# Shaping a Nanobody Interface with RelB

The target was a bacterial protein annotated as the addiction module antitoxin RelB. Its binding site consisted of two helical segments, the loop between them and neighboring strand residues.

Target sequence: MEKIVSNIEYLESVVEGDLPGISHTEQINIRNAIEKKLQTNPIEFGKPLQYSLKGCRRLRVGKYRVIYKIEGKTVLVIKIGHRDDVYE

Starting nanobody sequence: QVQLVESGGALVQPGGSLRLSCAASGFTGPIYNMRWYRQAPGKEREWVAGIYVIFGYTSYEDSVKGRFTISRDDARNTVYLQMNSLKPEDTAVYYCAATIFEDEDSPDREDYWGQGTQVTVSS

Modelled complex:
Amino acid sequence: MEKIVSNIEYLESVVEGDLPGISHTEQINIRNAIEKKLQTNPIEFGKPLQYSLKGCRRLRVGKYRVIYKIEGKTVLVIKIGHRDDVYE
Amino acid sequence: QVQLVESGGALVQPGGSLRLSCAASGFTGPIYNMRWYRQAPGKEREWVAGIYVIFGYTSYEDSVKGRFTISRDDARNTVYLQMNSLKPEDTAVYYCAATIFEDEDSPDREDYWGQGTQVTVSS
Repeated sequence: MEKIVSNIEYLESVVEGDLPGISHTEQINIRNAIEKKLQTNPIEFGKPLQYSLKGCRRLRVGKYRVIYKIEGKTVLVIKIGHRDDVYE
Repeated sequence: QVQLVESGGALVQPGGSLRLSCAASGFTGPIYNMRWYRQAPGKEREWVAGIYVIFGYTSYEDSVKGRFTISRDDARNTVYLQMNSLKPEDTAVYYCAATIFEDEDSPDREDYWGQGTQVTVSS
């Protein structure tokens, strides 16, 4: 059975801005959650967002949040951050 | 102590190819990313390409996109730069750099640099 999502992409700001502040262990946890949940069912596992983030969805990974969009068969990760400040 | 050792630099004709290697050793924390920079005579060092280990993200400076490919061999802690369609303006000393975490549970990290390897593309 083919996957619903063909690939997962990350904005440069995520890789160079968001991830450096996160420990290696937590980055592994976040990557695993993205691969296990968003690659197979990005609609079911993520909650749609409103207002300034309309069109985006949110996945929870412990105290972290992954903000993403679904564009065809691509999941584009837009922001990763601690739940207290990721929506800024 | 952390060491980054570059190899593979050579003299090559325009249109030719080279593969650079950078081997990392002596680190105690996990590697976050590995990057290539270059410095031509009389110019400032510029970023060329990078690979982020955990997420497998790669990125390239615009002038090398489609010609250069960065890849990594996890078993050897080695990053490669495959350089195709080389041009005289690619002539430079190529440096490897890495950002390495202090440990698995801290976001703290340090940057390390190699000594460089000379690439010369003669017209």

Residues are numbered sequentially along each chain, not by an antibody scheme. All structures and effects on binding were computed, and none was tested experimentally. Every mutation lay in the nanobody's binding loops (CDR1, CDR2 and CDR3), and each mutant was made from and compared with the best sequence so far, called the working design.

## The target helix from His24 to Arg31

For the Ile54→Val and Phe101→Trp mutant, predicted binding was essentially unchanged. In CDR2, Ile54 had rested against target His24, Gln27, Ile28 and Arg31; the shorter valine lost His24 but formed a backbone hydrogen bond to Arg31. In CDR3, tryptophan added target Gln27 to phenylalanine's contacts with Ser23 and His24. Neither mutation was kept.

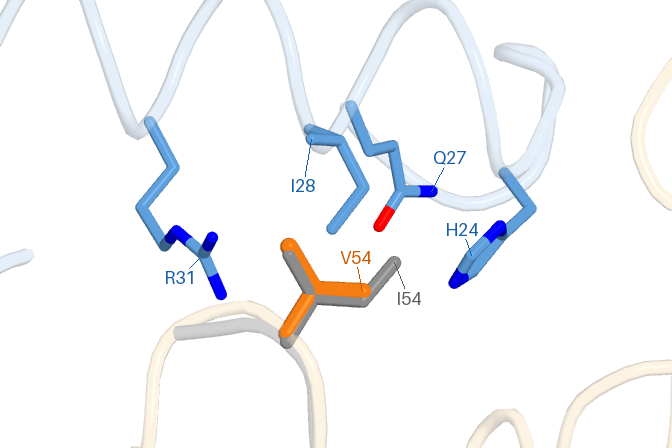
Ile54→Val beside target His24, Gln27, Ile28 and Arg31, with the old side chain gray, the new one orange and target residues blue. In every panel, a dashed line is a polar contact in that particular model; only those that persist from model to model count as bonds in the text.

The Ile54→Phe mutant was predicted to bind far more weakly and was discarded. No reliable complex emerged, so its contacts could not be read. A rigid aromatic ring may have been too bulky for the space isoleucine had occupied against the helix.

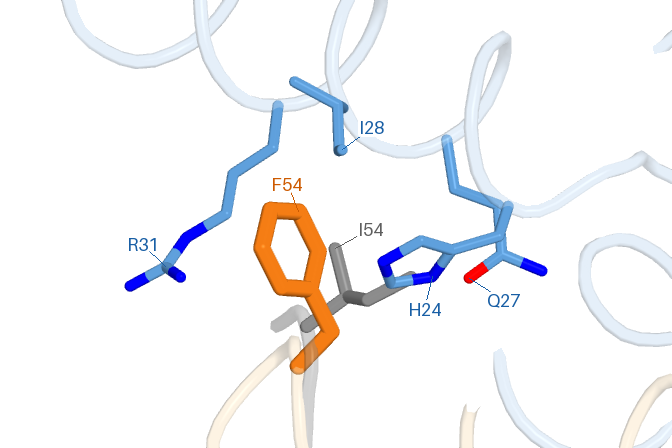
Ile54→Phe with target His24, Gln27, Ile28 and Arg31.

Together, Tyr32→Pro and Glu104→Pro sharply reduced predicted affinity and were rejected. In CDR1, Tyr32 had hydrogen-bonded to the backbone of target Val15 and touched Leu19 and Pro20. In CDR3, the Glu104 backbone had bonded to target His24 and Thr25. Proline restricts backbone geometry and could have distorted either loop, but without a dependable model neither mutation could be singled out.

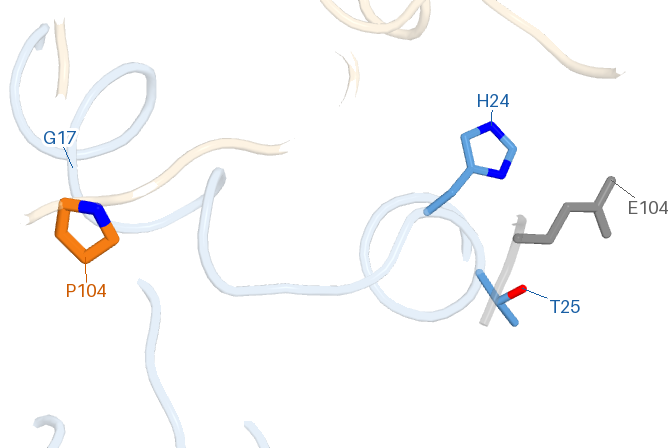
Glu104→Pro laid onto the earlier design's pose, near target Gly17, His24 and Thr25.

With Phe101→Trp alone, the nanobody was expected to bind about equally well. The larger ring retained target Ser23 and His24 and reached Gln27, while binder Pro107 lost contact with target Ile22. Gain and loss may have offset each other, and Phe101 stayed.

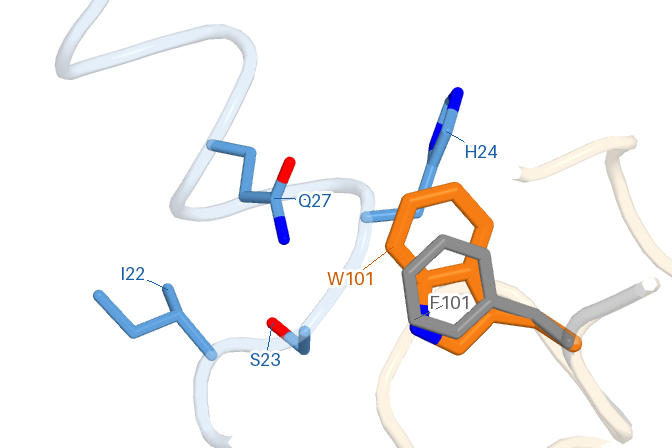
Phe101→Trp with target Ile22, Ser23, His24 and Gln27.

Ile54→Lys was predicted to compromise binding severely, and isoleucine was retained. The mutant could not be placed on the target with confidence. Lysine presumably brought an unwelcome positive charge to a spot flanked by the target's nonpolar Ile28 and positively charged Arg31.

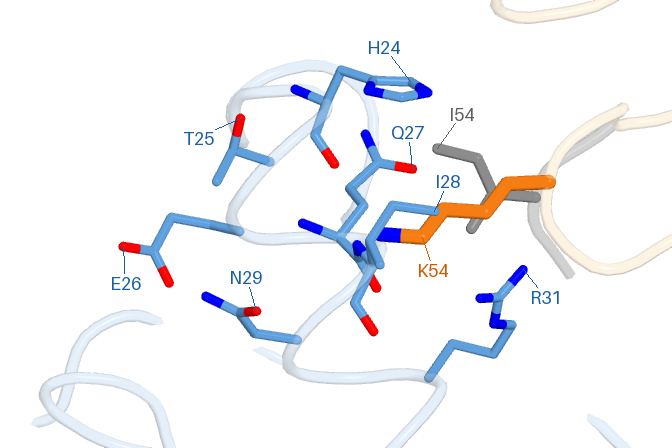
Ile54→Lys laid onto the earlier design's pose, near target residues including His24, Gln27, Ile28 and Arg31.

## The target loop around Pro20

Relative to the working design, Arg109→Lys strongly favored complex formation in the models and was carried forward. In CDR3, Arg109 had both leaned on target Pro20 and hydrogen-bonded to its backbone. Lysine preserved the charge and the bond with a smaller end group, but lost the packing. These contacts did not explain so large a gain.

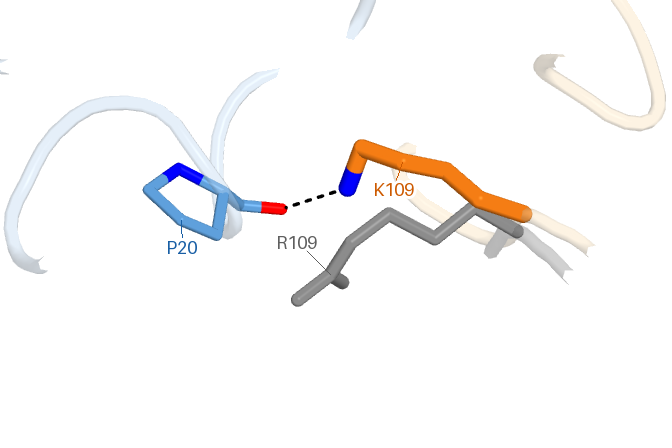
Arg109→Lys beside target Pro20.

For the Tyr32→Gly mutant, predicted binding deteriorated greatly, so tyrosine stayed. Glycine lost the hydrogen bond to target Val15 and made no lasting contact of its own. Elsewhere, binder Ile54 gained a backbone bond to target Arg31, and binder Pro107 lost target Ile22. Removing the ring may have left a gap or loosened CDR1.

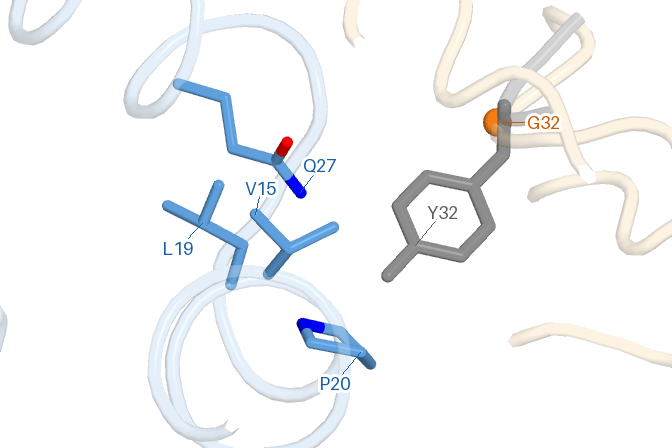
Tyr32→Gly with target Val15, Leu19, Pro20 and Gln27.

All told, the mutant combining Tyr32→Met and Pro107→His was predicted to bind much more weakly and was set aside. Methionine touched target Pro20 instead of bonding to Val15. Histidine lay against target Ile22 and Ser23, where proline had met Gly21 and Ile22, and binder Tyr52 gained target Gln27. Losing either the aromatic ring or proline's rigidity could have been responsible.

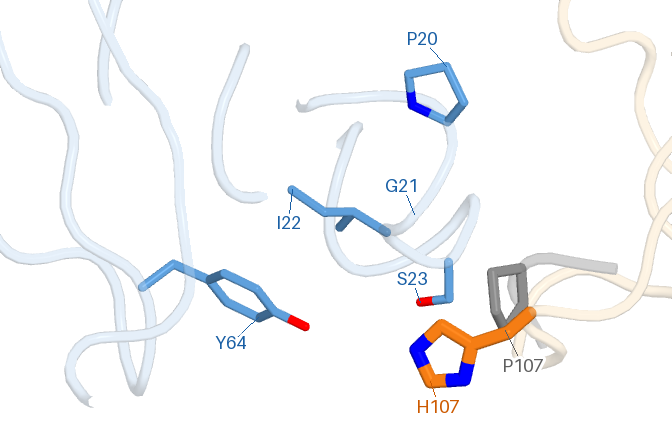
Pro107→His with target Pro20, Gly21, Ile22, Ser23 and Tyr64.

## CDR2 and CDR3 along the helices

The paired mutations Ile54→Val and Glu104→Pro enhanced predicted affinity, and both entered the working design. Valine again exchanged contact with target His24 for a backbone bond to Arg31, while binder Phe55 gained target Ile80. Pro104 preserved the backbone bonds to target His24 and Thr25, which evidently needed no glutamate side chain. Proline may have steadied CDR3, although its contribution was not isolated. Its acceptance here suggested that Tyr32→Pro had caused the earlier double-proline loss.

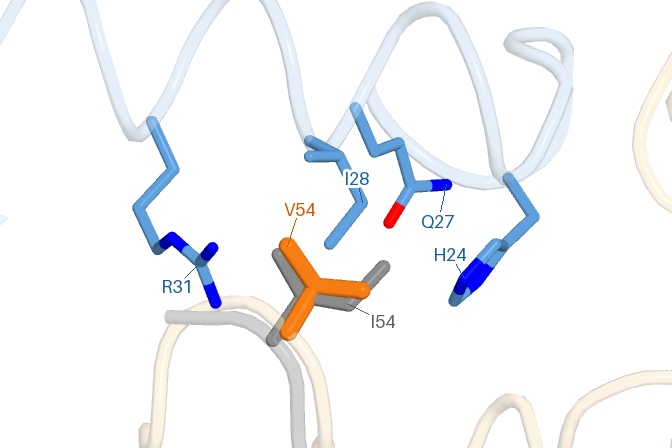
Ile54→Val with target His24, Gln27, Ile28 and Arg31.

With Phe101→Met, the nanobody was expected to bind far worse, and the mutation was dropped. Methionine still touched target Ser23 and His24, and binder Tyr32 gained target Pro20, so the contacts offered no clear cause. Since tryptophan had been tolerated, this surface probably preferred a flat aromatic ring to a flexible chain.

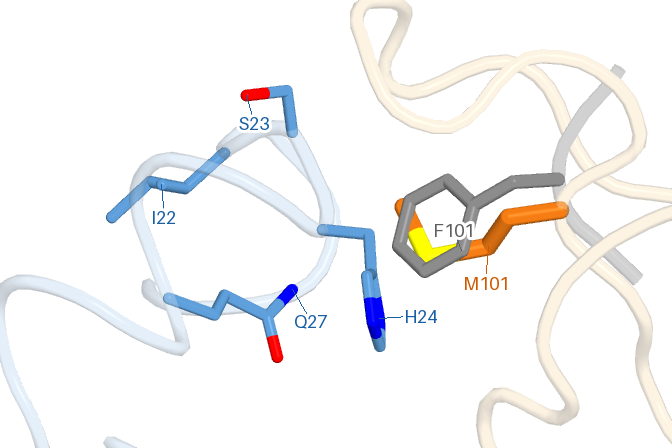
Phe101→Met with target Ile22, Ser23, His24 and Gln27.

Making Tyr52→Phe together with Val54→Ile was predicted to compromise binding, and neither was adopted. Residue 52 still met target Val15 without its hydroxyl. Isoleucine regained target His24 but lost the backbone bond to Arg31, while binder Phe55 lost target Ile30 and Ile80. Poorer seating of Phe55 was a plausible cause, though either mutation could have contributed.

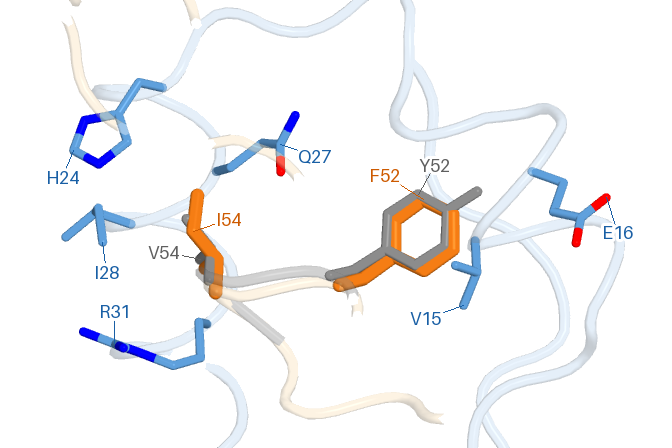
Val54→Ile and Tyr52→Phe with target Val15, Glu16, His24, Gln27, Ile28 and Arg31.

## Aromatic side chains around target Leu19 and Gln27

Tyr32→Phe seemed to leave modeled complex formation unaffected. By this stage, Tyr32 only grazed target Val15, Leu19, Pro20 and Gln27, whereas phenylalanine settled against Leu19, Pro20 and Gln27. The hydroxyl appeared dispensable, but its removal brought no clear advantage, and tyrosine remained.

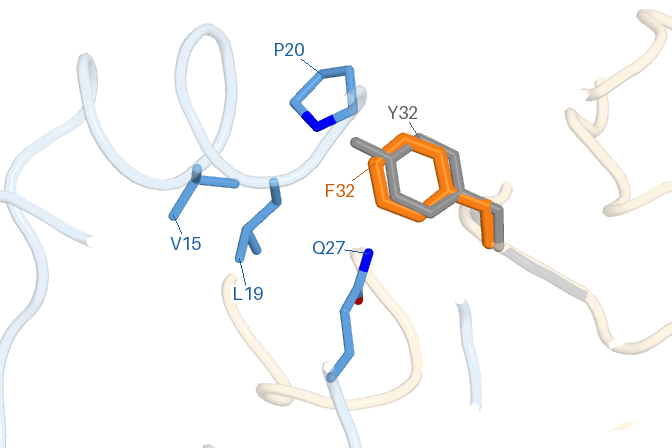
Tyr32→Phe with target Val15, Leu19, Pro20 and Gln27.

For the Tyr32→Leu and Phe101→Pro mutant, predicted binding fell steeply, and the pair was rejected. No trustworthy arrangement of the complex was found. Both positions lost aromatic rings, including the one lying on target Ser23 and His24, and proline may also have reshaped CDR3.

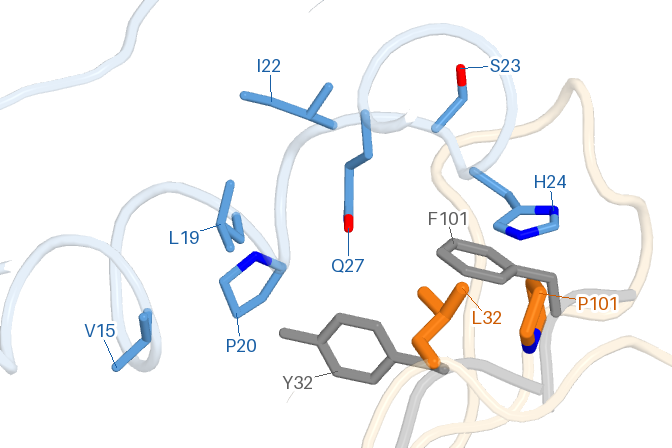
Tyr32→Leu and Phe101→Pro with target residues including Leu19, Pro20, Ser23 and His24.

The Tyr32→Ala mutant was computed to bind more weakly and was not kept. Alanine made no persistent contact where tyrosine had brushed the target. Alongside the glycine and phenylalanine results, this suggested that even a lightly touching ring helped fill space or support neighboring loops.

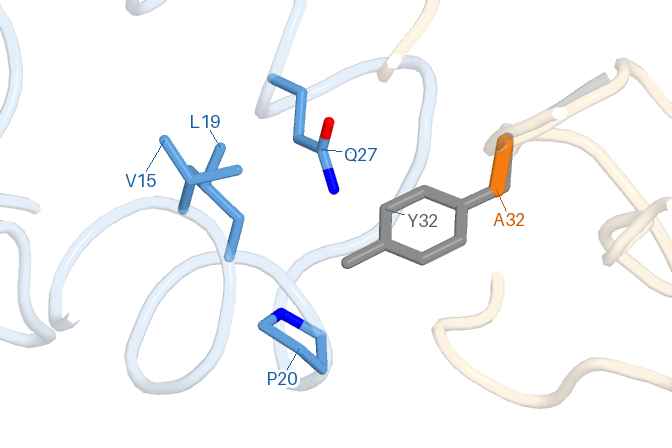
Tyr32→Ala with target Val15, Leu19, Pro20 and Gln27.

Combining Phe55→Trp with Phe101→Glu greatly reduced predicted affinity and gave no credible complex, so both phenylalanines stayed. Phe55 had nestled among target Tyr10, Leu19, Gln27, Ile30, Arg31 and Ile80. Tryptophan may have overfilled this largely nonpolar pocket, while glutamate replaced an aromatic contact with a charge. Their effects could not be separated.

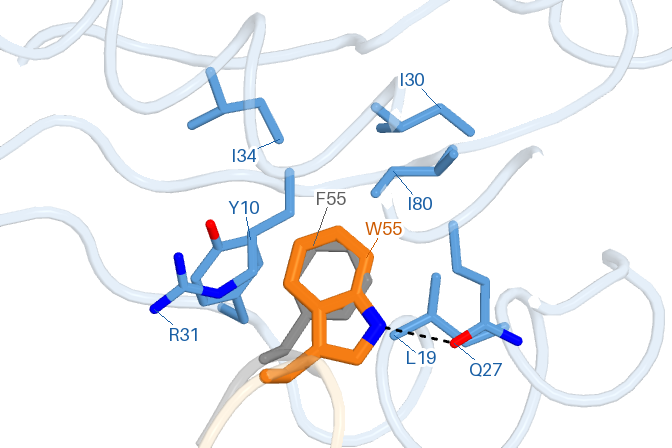
Phe55→Trp with target Tyr10, Leu19, Gln27, Ile30, Arg31, Ile34 and Ile80.

## Contacts at target Thr25, Val15 and Ile28

With Asp105→Thr in CDR3, the nanobody was expected to bind about as well as before. Aspartate's hydrogen bond to target Thr25 gave way to glancing contact with Ser23 and Thr25, while binder Tyr32 gained target Leu19. The bond apparently contributed little, perhaps because water could replace it. The working design kept Asp105.

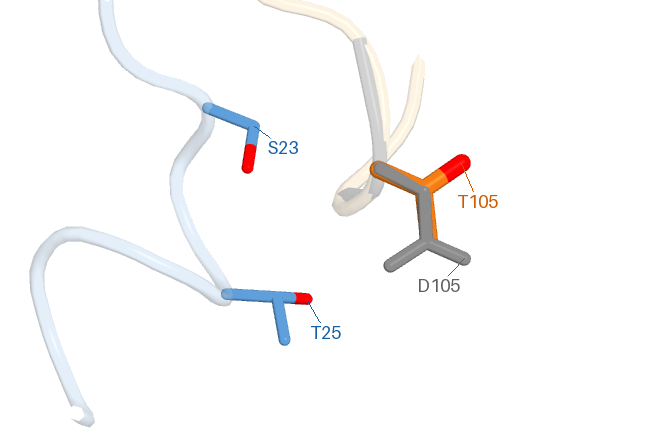
Asp105→Thr with target Ser23 and Thr25.

Introducing Tyr32→Thr and Tyr57→Leu was predicted to impair binding severely, and both were discarded. Threonine touched target His24, away from tyrosine's former neighbors, and residue 57 in CDR2 moved from target Val15 to Tyr10. Binder Phe55 lost target Ile30 and Ile80, and binder Pro107 lost target Gly21. Such scattered changes suggested that the pair had shifted the whole interface.

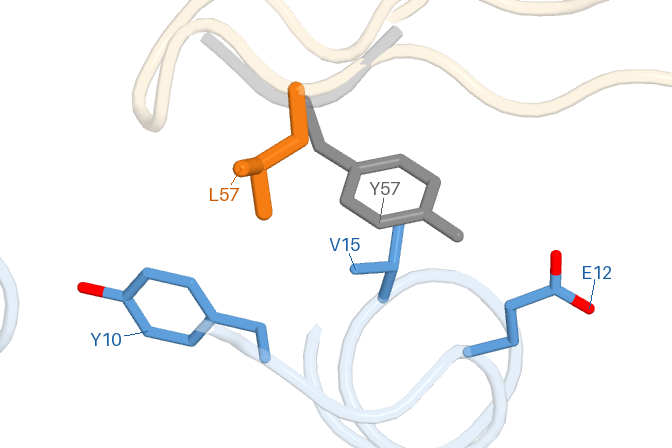
Tyr57→Leu with target Tyr10, Glu12 and Val15.

Relative to the working design, Val54→Ala with Asp105→Thr disfavored modeled complex formation and was not retained. Alanine kept the backbone bond to target Arg31 but lost valine's packing against Gln27, Ile28 and Arg31. Threonine again lacked the bond to target Thr25. Because Asp105→Thr alone had been neutral, the undersized alanine was the likelier cause.

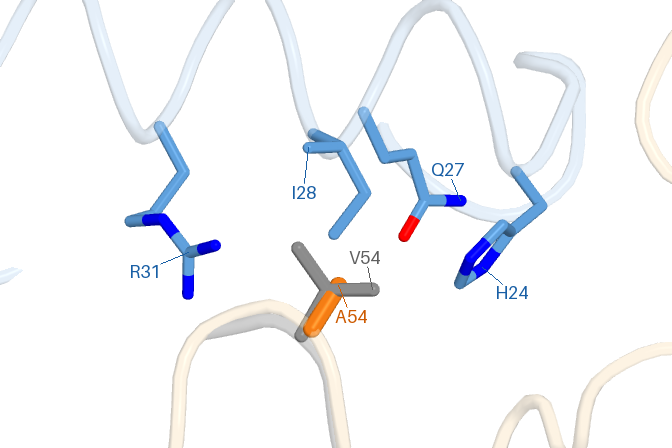
Val54→Ala with target His24, Gln27, Ile28 and Arg31.

## The interface as a whole

The best design carried Ile54→Val, Glu104→Pro and Arg109→Lys. It had a confidently modeled interface and was predicted to bind far better than the starting nanobody.

Final sequence: QVQLVESGGALVQPGGSLRLSCAASGFTGPIYNMRWYRQAPGKEREWVAGIYVVFGYTSYEDSVKGRFTISRDDARNTVYLQMNSLKPEDTAVYYCAATIFEDPDSPDKEDYWGQGTQVTVSS

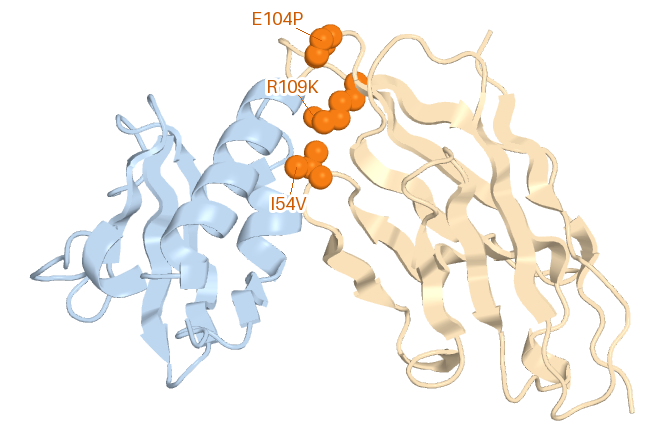
The whole final complex, with the target pale blue, the binder pale orange and side chains that differ from the start as orange spheres.

The predictions favored a nonpolar CDR2 core, with binder Phe55 in the pocket lined by target Leu19, Ile30 and Ile80, and a compact branched residue at binder position 54 against the helix. They also favored aromatic rings in the other loops: tyrosine or phenylalanine at 32, and phenylalanine or tryptophan at 101. Binder Tyr52 and Tyr57 covered target Val15, although neither was varied alone. In CDR3, lysine at 109 was preferred to arginine beside target Pro20, and Pro104, adopted together with Val54, maintained the backbone bonds to target His24 and Thr25. Binder position 105 accepted aspartate or threonine.

The models argued against phenylalanine, lysine and probably alanine at binder position 54, very small residues at 32, and methionine at 101. Every mutant that removed the aromatic ring at 32 or 101 was predicted to bind more weakly.